# Mutating a nanobody against an anti-sigma factor antagonist

The target is an anti-sigma factor antagonist from an Acidobacteriota bacterium.

Target sequence: MEVIKEKRTDLTFLYLKGRLDAENAKSLEENLLKLIDEGARQMIVDCSKIDFINNAGLRVLLSVAKRLTKLDGRLALHSPSPIAKQIFDSSGFGMVARIYDTREEAAANVAHSGLLSSADNLQKILKNDN

Starting nanobody: QVQLVESGGGLVQAGGSLRLSCAASRSVSSLFLMGWYRQAPGKQRELVADITGAGGTEYADSVKGRFTIARDNAKNTAYLQMNSLKPEDTAVYYCNAMVFEGGLEDLWGQGTQVTVSS

The two are predicted to dock like this:
């Protein structure tokens, strides 16, 4: 399992490659939790090169999603490989993390969630501007 | 509150069998994973077996071929059939479930002792 990180503004982009199984689940979890400890909150994961996910891998992704939700962050996934898509669909993983077809859709929707929070502030600004 | 209720532990001679049960106290919206971990004195808690909502199973290498995990969806219950027990299987067994019920929850039972005498 290979993890590549990219941080742009307040978004953390991750790229997972290979197998997510019992052999690498602990290392992956430690890496992702470390990013969260360092301040990552909006984590967007490219799933296009995932070859395999088993129960150990699913548990890591569930645990990360739970941790982010408690910190008012979110886990979003995009571009699932056919194997990853089948596992996410059959497990119902979409209930805990939104799964997008493309990186652009994921990034736009995470930014839109931030804009919705800013919409409340914008309403206050509009009232004050008269 | 969803709680996990465990049963079925005890003392058994080597080569014997036990069946553990773990029941959710009520229905949940989604069950992602349910299974057992065990912890022997002085050791870290380790996965024994788990099962997804879709029925996919995984086992620790040390129990493959001897233990079988299954679900009864109608009863919100998982079962761990433990055959050919060895003294090395002696531990406290904890049921765990990852569920969605108004949010993602990681639930743990109180643990049940399994003791395998030689």
């Amino acid at each position: 399992m290979e993890v590549i990180k990219e941080k742009r503004t307040d978004l953390t982009f991750l790229y997972l490659k290979g197998r997510l199984d019992a052999e690498n689940a602990k290392s992956l979890e430690e890496n992702l939790l470390k990013l969260i400890d360092e301040g990552a909150r909006q984590m967007i994961v490219d799933c296009s090169k995932i070859d395999f996910i088993n129960n150990a891998g699913l548990r890591v992704l569930l645990s990360v999603a739970k941790r982010l939700t408690k910190l008012d962050g979110r886990l979003a996934l995009h571009s699932p490989s056919p194997i990853a898509k089948q596992i996410f669909d059959s497990s119902g993983f979409g209930m805990v993390a939104r799964i997008y077809d493309t990186r652009e859709e994921a990034a736009a929707n995470v930014a839109h969630s931030g804009l919705l929070s800013s919409a409340d502030n914008l309403q206050k600004i509009l009232k004050n501007d008269n | 509150q969803v709680q996990l209720v465990e049963s079925g532990g005890g003392l058994v001679q080597a080569g014997g069998s036990l069946r553990l049960s773990c029941a959710a106290s009520r229905s949940v919206s989604s069950l992602f994973l349910m299974g057992w971990y065990r912890q022997a004195p002085g050791k870290q808690r380790e996965l024994v077996a788990d099962i997804t909502g879709a029925g996919g199973t995984e086992y620790a290498d040390s129990v493959k071929g001897r233990f079988t995990i299954a679900r009864d969806n109608a009863k919100n219950t998982a079962y761990l059939q433990m055959n050919s027990l060895k003294p090395e299987d002696t531990a406290v067994y904890y049921c765990n479930a990852m569920v969605f019920e108004g949010g993602l929850e990681d639930l743990w039972g109180q643990g049940t002792q399994v003791t395998v005498s030689s």

The site is mostly helical. It combines the target's polar Asn54 and Asn55, basic Arg59 and Lys66, and hydrophobic Leu58, Leu62, Met95 and Val96. Numbering is sequential along each chain and follows no antibody scheme. All structures and effects here are computed predictions, untested by experiment.

## Step 1: p.Gly53Ala, p.Met98Trp, p.Phe100Leu

In the binder's CDR3, Met98 lies against target Arg59 and Leu62, and Phe100 against Met95 and Val96. CDR2 Gly53 has no stable contact. The variant shows improved predicted binding and becomes the reference.

Trp98 additionally reaches target Ser63 and Lys66, Leu100 keeps only Met95, and binder Glu105 gains salt bridges to target Lys66 and Lys70. The broad indole may cover the helix better, though its contribution is not isolated.

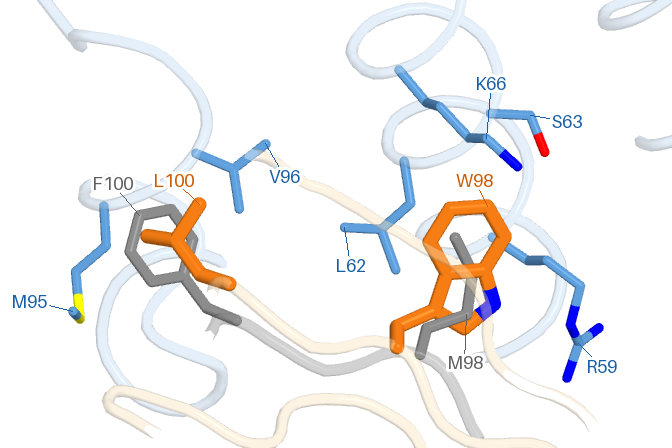
p.Met98Trp and p.Phe100Leu near target Arg59, Leu62, Lys66 and Met95, with old side chains gray, new ones orange and target residues blue. The close-ups each come from a single predicted structure, whose polar contacts are dashed; only those that persist from model to model count as bonds in the text.

## Step 2: p.Asp50Tyr, p.Gly56Asn, p.Leu100Gly

CDR2 Asp50 hydrogen-bonds to target Asn55 and forms a salt bridge with Arg59. Binder Gly56 bonds to Asn55 through its backbone, and Leu100 touches target Met95. The predicted outcome is a large loss of affinity.

No reliable binding pose emerges, so the lost charge pair is only a possible cause.

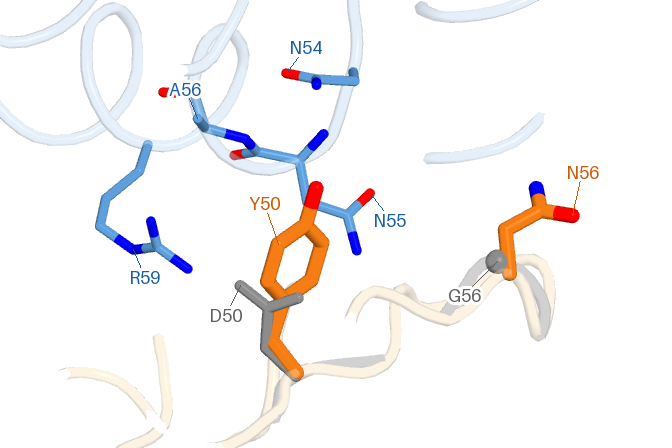
p.Asp50Tyr and p.Gly56Asn, overlaid on the reference pose near target Asn55 and Arg59.

## Step 3: p.Asp50Ser, p.Ala54Gly, p.Asp106Gly

Binder Asp50 and CDR3 Asp106 pair with target Arg59 and Lys66, respectively, while CDR2 Ala54 rests on target Ser90. Scoring suggests much poorer binding.

Ser50 still hydrogen-bonds to Asn55 and Gly54 gains a backbone bond to Ser90, but both salt bridges vanish. Neutral bonds apparently fail to compensate.

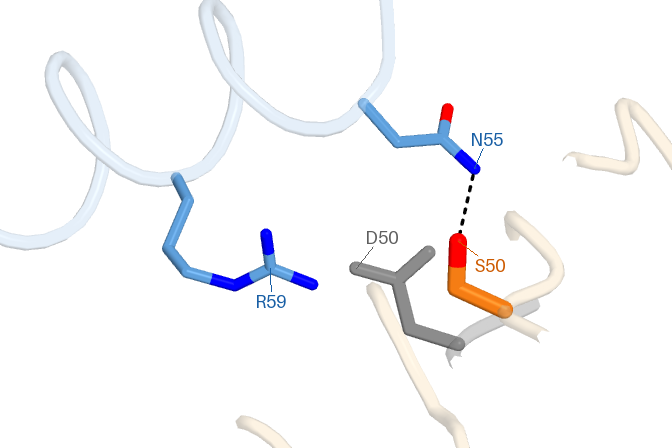
p.Asp50Ser beside target Asn55 and Arg59.

## Step 4: p.Leu33Trp, p.Thr52Asn, p.Trp98Phe

CDR1 Leu33 sits against target Asn55, Arg59 and Leu62, and CDR2 Thr52 grazes Asn55 and Leu58. Binder Trp98 spans target Arg59, Leu62, Ser63 and Lys66. Following these mutations, the nanobody is expected to bind far less tightly.

Trp33 adds target Leu58 and Ser91, and Asn52 bonds to Asn55, but Phe98 retains only Leu62 and binder Glu105 loses Lys66. The CDR3 losses may outweigh the additions.

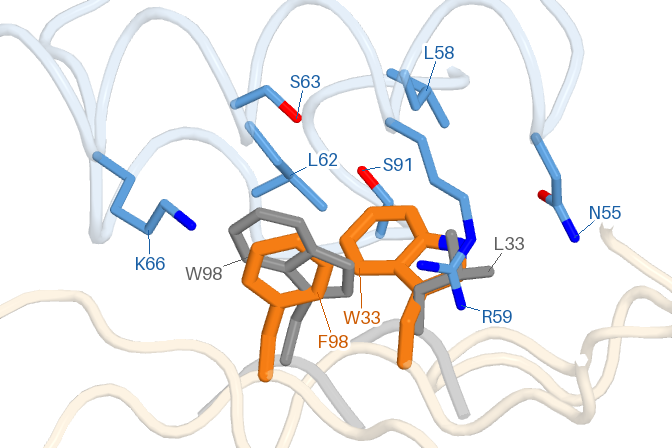
p.Leu33Trp and p.Trp98Phe with target Asn55, Arg59, Leu62 and Lys66.

## Step 5: p.Thr52Ser, p.Gly56Asp

In CDR2, Thr52 skims target Asn55 and Leu58, and the Gly56 backbone bonds to Asn55. This variant shows improved modelled binding and is the new reference.

Asp56 preserves the backbone bond and Ser52 only brushes Asn55. An extra acid might suit this basic site, but the contacts do not explain the gain.

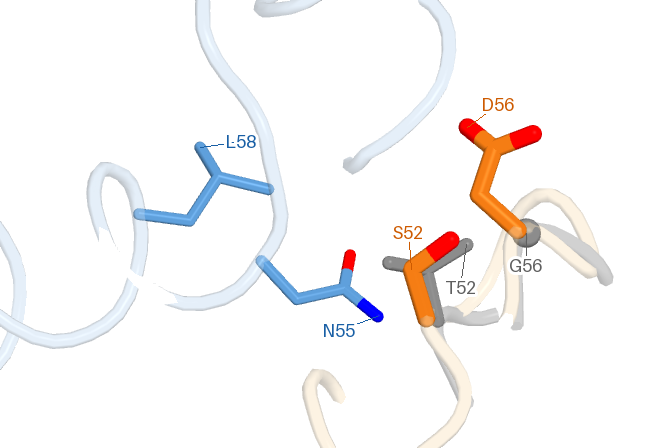
p.Thr52Ser and p.Gly56Asp near target Asn55 and Leu58.

## Step 6: p.Phe32Leu, p.Glu58Tyr

CDR1 Phe32 contacts target Val96, and CDR2 Glu58 lies along target Asn54 and Asn55. The predicted outcome is essentially no change in affinity, and the reference stays.

Leu32 meets target Gly92 instead, while Tyr58 hardly reaches Asn55. Both positions seem to have some latitude.

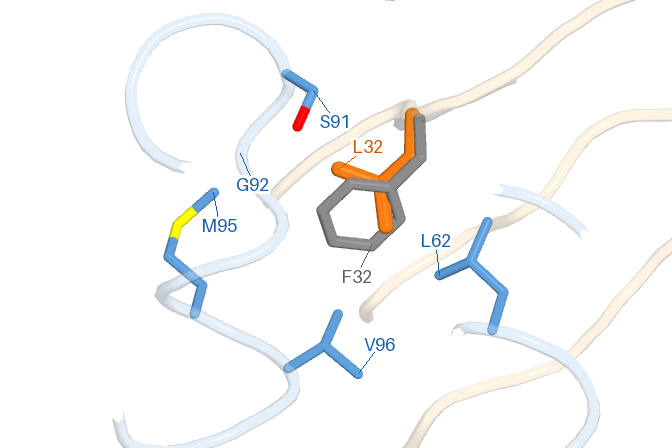
p.Phe32Leu with target Leu62, Gly92 and Val96.

## Step 7: p.Leu33Met, p.Asp50Glu

Binder Leu33 and Asp50 both engage target Asn55 and Arg59, with Leu33 also touching Leu62. Scoring the pair suggests far poorer binding.

Met33 keeps only Asn55, and Glu50 keeps the salt bridge but loses Asn55. Conserving hydrophobicity and charge seems insufficient when shape and reach change.

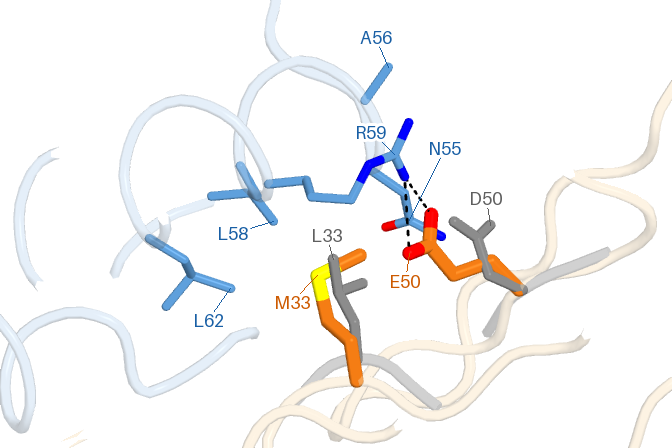
p.Leu33Met and p.Asp50Glu beside target Asn55, Arg59 and Leu62.

## Step 8: p.Leu33Phe, p.Glu58Gln

Binder Leu33 contacts target Asn55, Arg59 and Leu62, and binder Glu58 contacts Asn54 and Asn55. After these mutations, binding is expected to be much weaker.

Phe33 exchanges Arg59 for target Leu58, and Gln58 retains only Asn55. Since step 6 tolerates losing the Glu58 charge, the ring at 33 is the likelier cause.

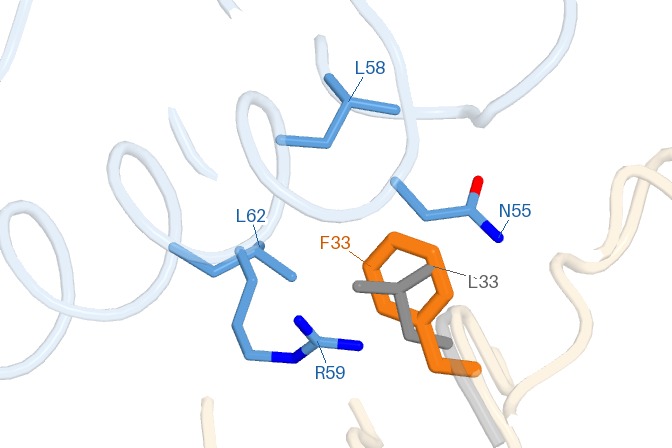
p.Leu33Phe among target Asn55, Leu58, Arg59 and Leu62.

## Step 9: p.Ser30Arg, p.Leu33Asp

In CDR1, Ser30 grazes target Met95, while Leu33 rests on Asn55, Arg59 and Leu62. The variant shows sharply reduced predicted binding.

It cannot be placed confidently on the target. Burying a carboxylate near Leu62 could be costly, although Arg30 may also contribute.

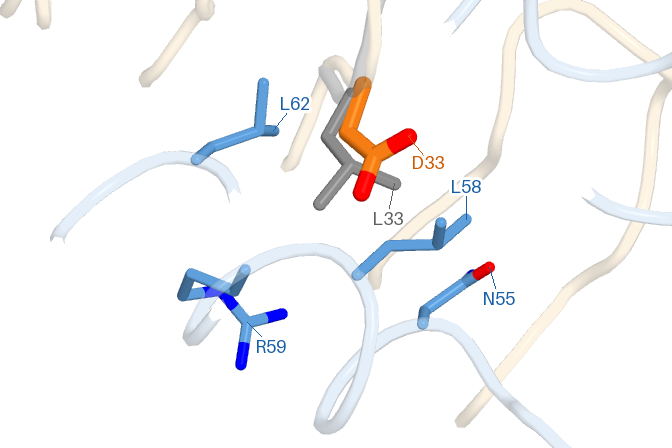
p.Leu33Asp, overlaid on the reference pose near target Asn55, Arg59 and Leu62.

## Step 10: p.Asp50Tyr, p.Asp56Tyr, p.Asp106Trp

Binder Asp50 and Asp106 pair with target Arg59 and Lys66, and the Asp56 backbone bonds to target Asn55. The predicted outcome is a large drop in affinity.

No dependable pose is found. Replacing three acids with aromatics plausibly removes charge complementarity and crowds the interface.

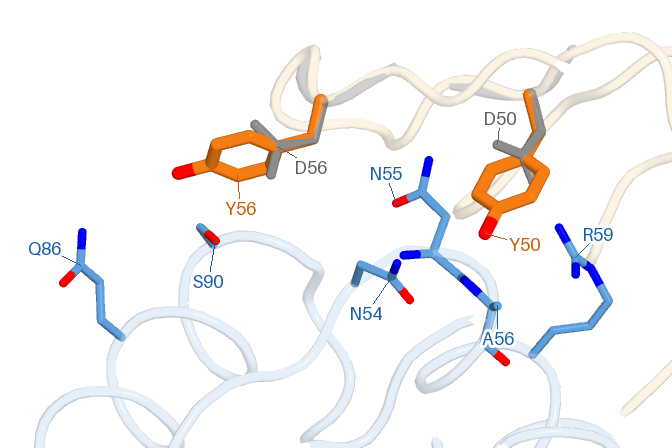
p.Asp50Tyr and p.Asp56Tyr, overlaid on the reference pose near target Asn55, Arg59 and Ser90.

## Step 11: p.Leu31Ile, p.Leu33Ile

CDR1 Leu31 has no persistent contact, whereas Leu33 touches target Asn55, Arg59 and Leu62. Scoring suggests roughly unchanged binding, so the reference stays.

Ile31 remains unengaged and Ile33 keeps Asn55 and Arg59, suggesting that a similar branched side chain fits. Binder Asp106 loses its salt bridge to target Lys66, which therefore looks dispensable.

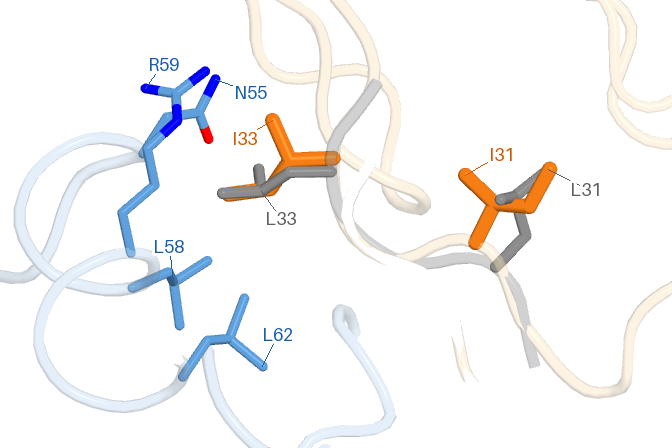
p.Leu31Ile and p.Leu33Ile with target Asn55, Arg59 and Leu62.

## Step 12: p.Asp50Ser, p.Ile51Thr, p.Ala53Ile

In CDR2, Asp50 engages target Asn55 and Arg59, Ile51 brushes Asn55, and Ala53 brushes target Ser91. Following these mutations, the nanobody is expected to bind less tightly.

Ser50 hydrogen-bonds to both Asn55 and Arg59, Ile53 settles against Ser91, and binder Glu58 now pairs with Arg59. That substitute salt bridge may explain why the loss is milder than in step 3.

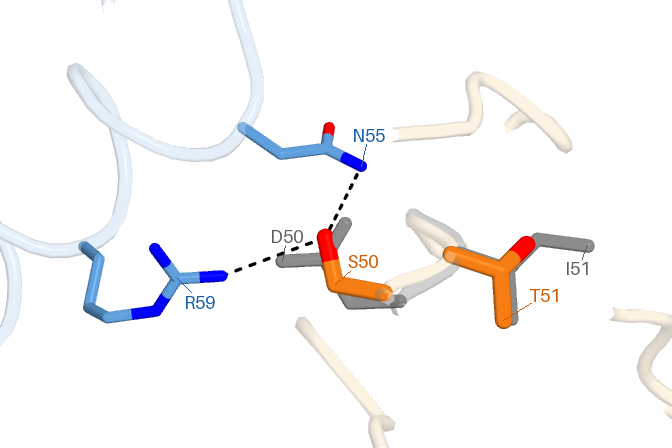
p.Asp50Ser and p.Ile51Thr beside target Asn55 and Arg59.

## Step 13: p.Ser30Phe, p.Leu33Ile, p.Leu100Tyr

Binder Ser30 skims target Met95, Leu100 lies against it, and Leu33 meets target Asn55, Arg59 and Leu62. The variant shows about the same predicted binding and is not kept.

Phe30 covers target Ser91, Gly92 and Met95, Tyr100 adds Val96, and Ile33 trades Leu62 for Leu58. Binder Glu105 loses target Lys70, so gains and losses may cancel.

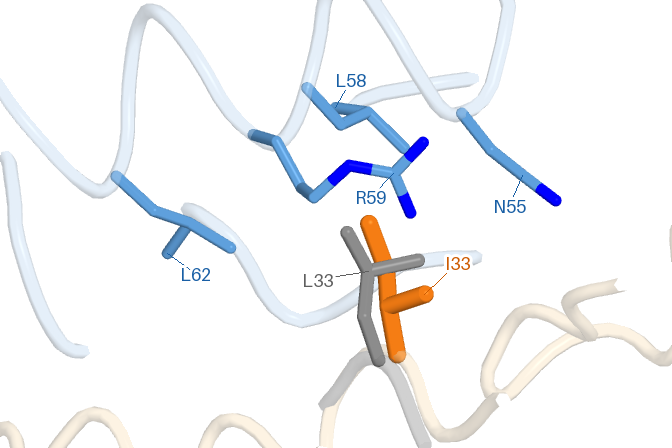
p.Leu33Ile among target Asn55, Leu58, Arg59 and Leu62.

## Step 14: p.Ser29Arg, p.Ser30Phe, p.Asp106Glu

CDR1 Ser29 has no lasting contact, Ser30 grazes target Met95, and binder Asp106 pairs with target Lys66. The predicted outcome is a gain of affinity, making this the reference.

Phe30 again covers target Ser91, Gly92 and Met95, while Arg29 finds no stable partner and Glu106 scarcely reaches Lys66. The added packing may help, but step 13 has it without a gain, so Phe30 cannot take sole credit.

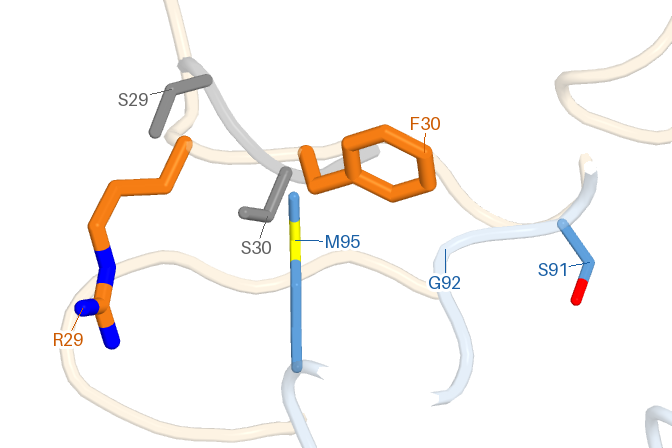
p.Ser30Phe and p.Ser29Arg with target Ser91, Gly92 and Met95.

## Step 15: p.Asp50Trp, p.Thr57Lys

In CDR2, Asp50 bonds to target Asn55 and Arg59, and Thr57 lightly touches Asn55. Scoring suggests poorer binding.

Trp50 lies against target Asn55, Ala56 and Arg59 without the polar bonds, and framework Tyr37 loses its hydrogen bond to Arg59. Packing seems a poor substitute here.

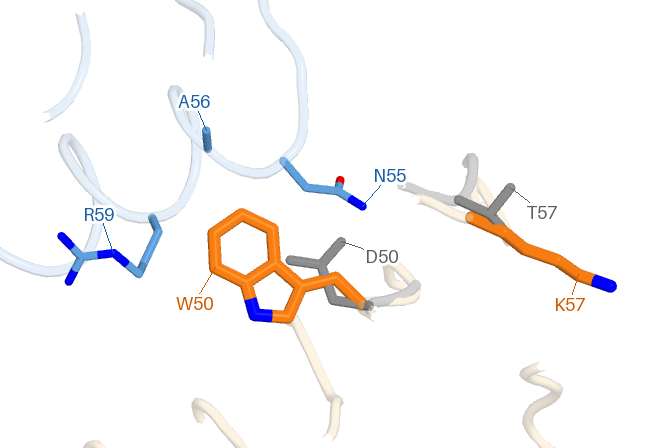
p.Asp50Trp and p.Thr57Lys near target Asn55, Ala56 and Arg59.

## The resulting design

The best design comes from step 14 and also carries the mutations of steps 1 and 5. Its predicted binding is far better than the starting nanobody's, with a confidently modelled interface.

Final sequence: QVQLVESGGGLVQAGGSLRLSCAASRSVRFLFLMGWYRQAPGKQRELVADISAAGDTEYADSVKGRFTIARDNAKNTAYLQMNSLKPEDTAVYYCNAWVLEGGLEELWGQGTQVTVSS

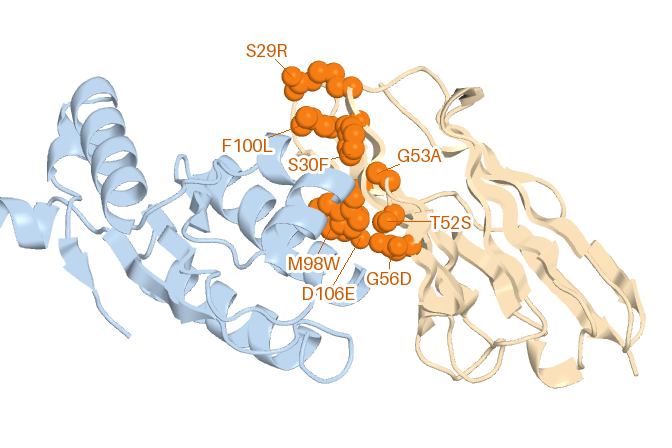
The final complex, with the target pale blue, the binder pale orange and side chains that differ from the start as orange spheres.

## What this target wants

The predictions favor a short acid at binder position 50, engaging both target Asn55 and Arg59, and a branched aliphatic residue, Leu or Ile, at 33. Binder Tyr37 and the backbone at 56 add hydrogen bonds to the same pair.

The favored design also places Trp98 and Leu104 over target Leu62, Phe30, Phe32 and Leu100 around the target's Gly92, Met95 and Val96 patch, and acidic Glu105 opposite target Lys66.

Because mutations always come in groups, individual preferences are inferences. The predictions argue against replacing Asp50, even with Glu, against aromatics, Met or Asp at 33, and more tentatively against shrinking Trp98.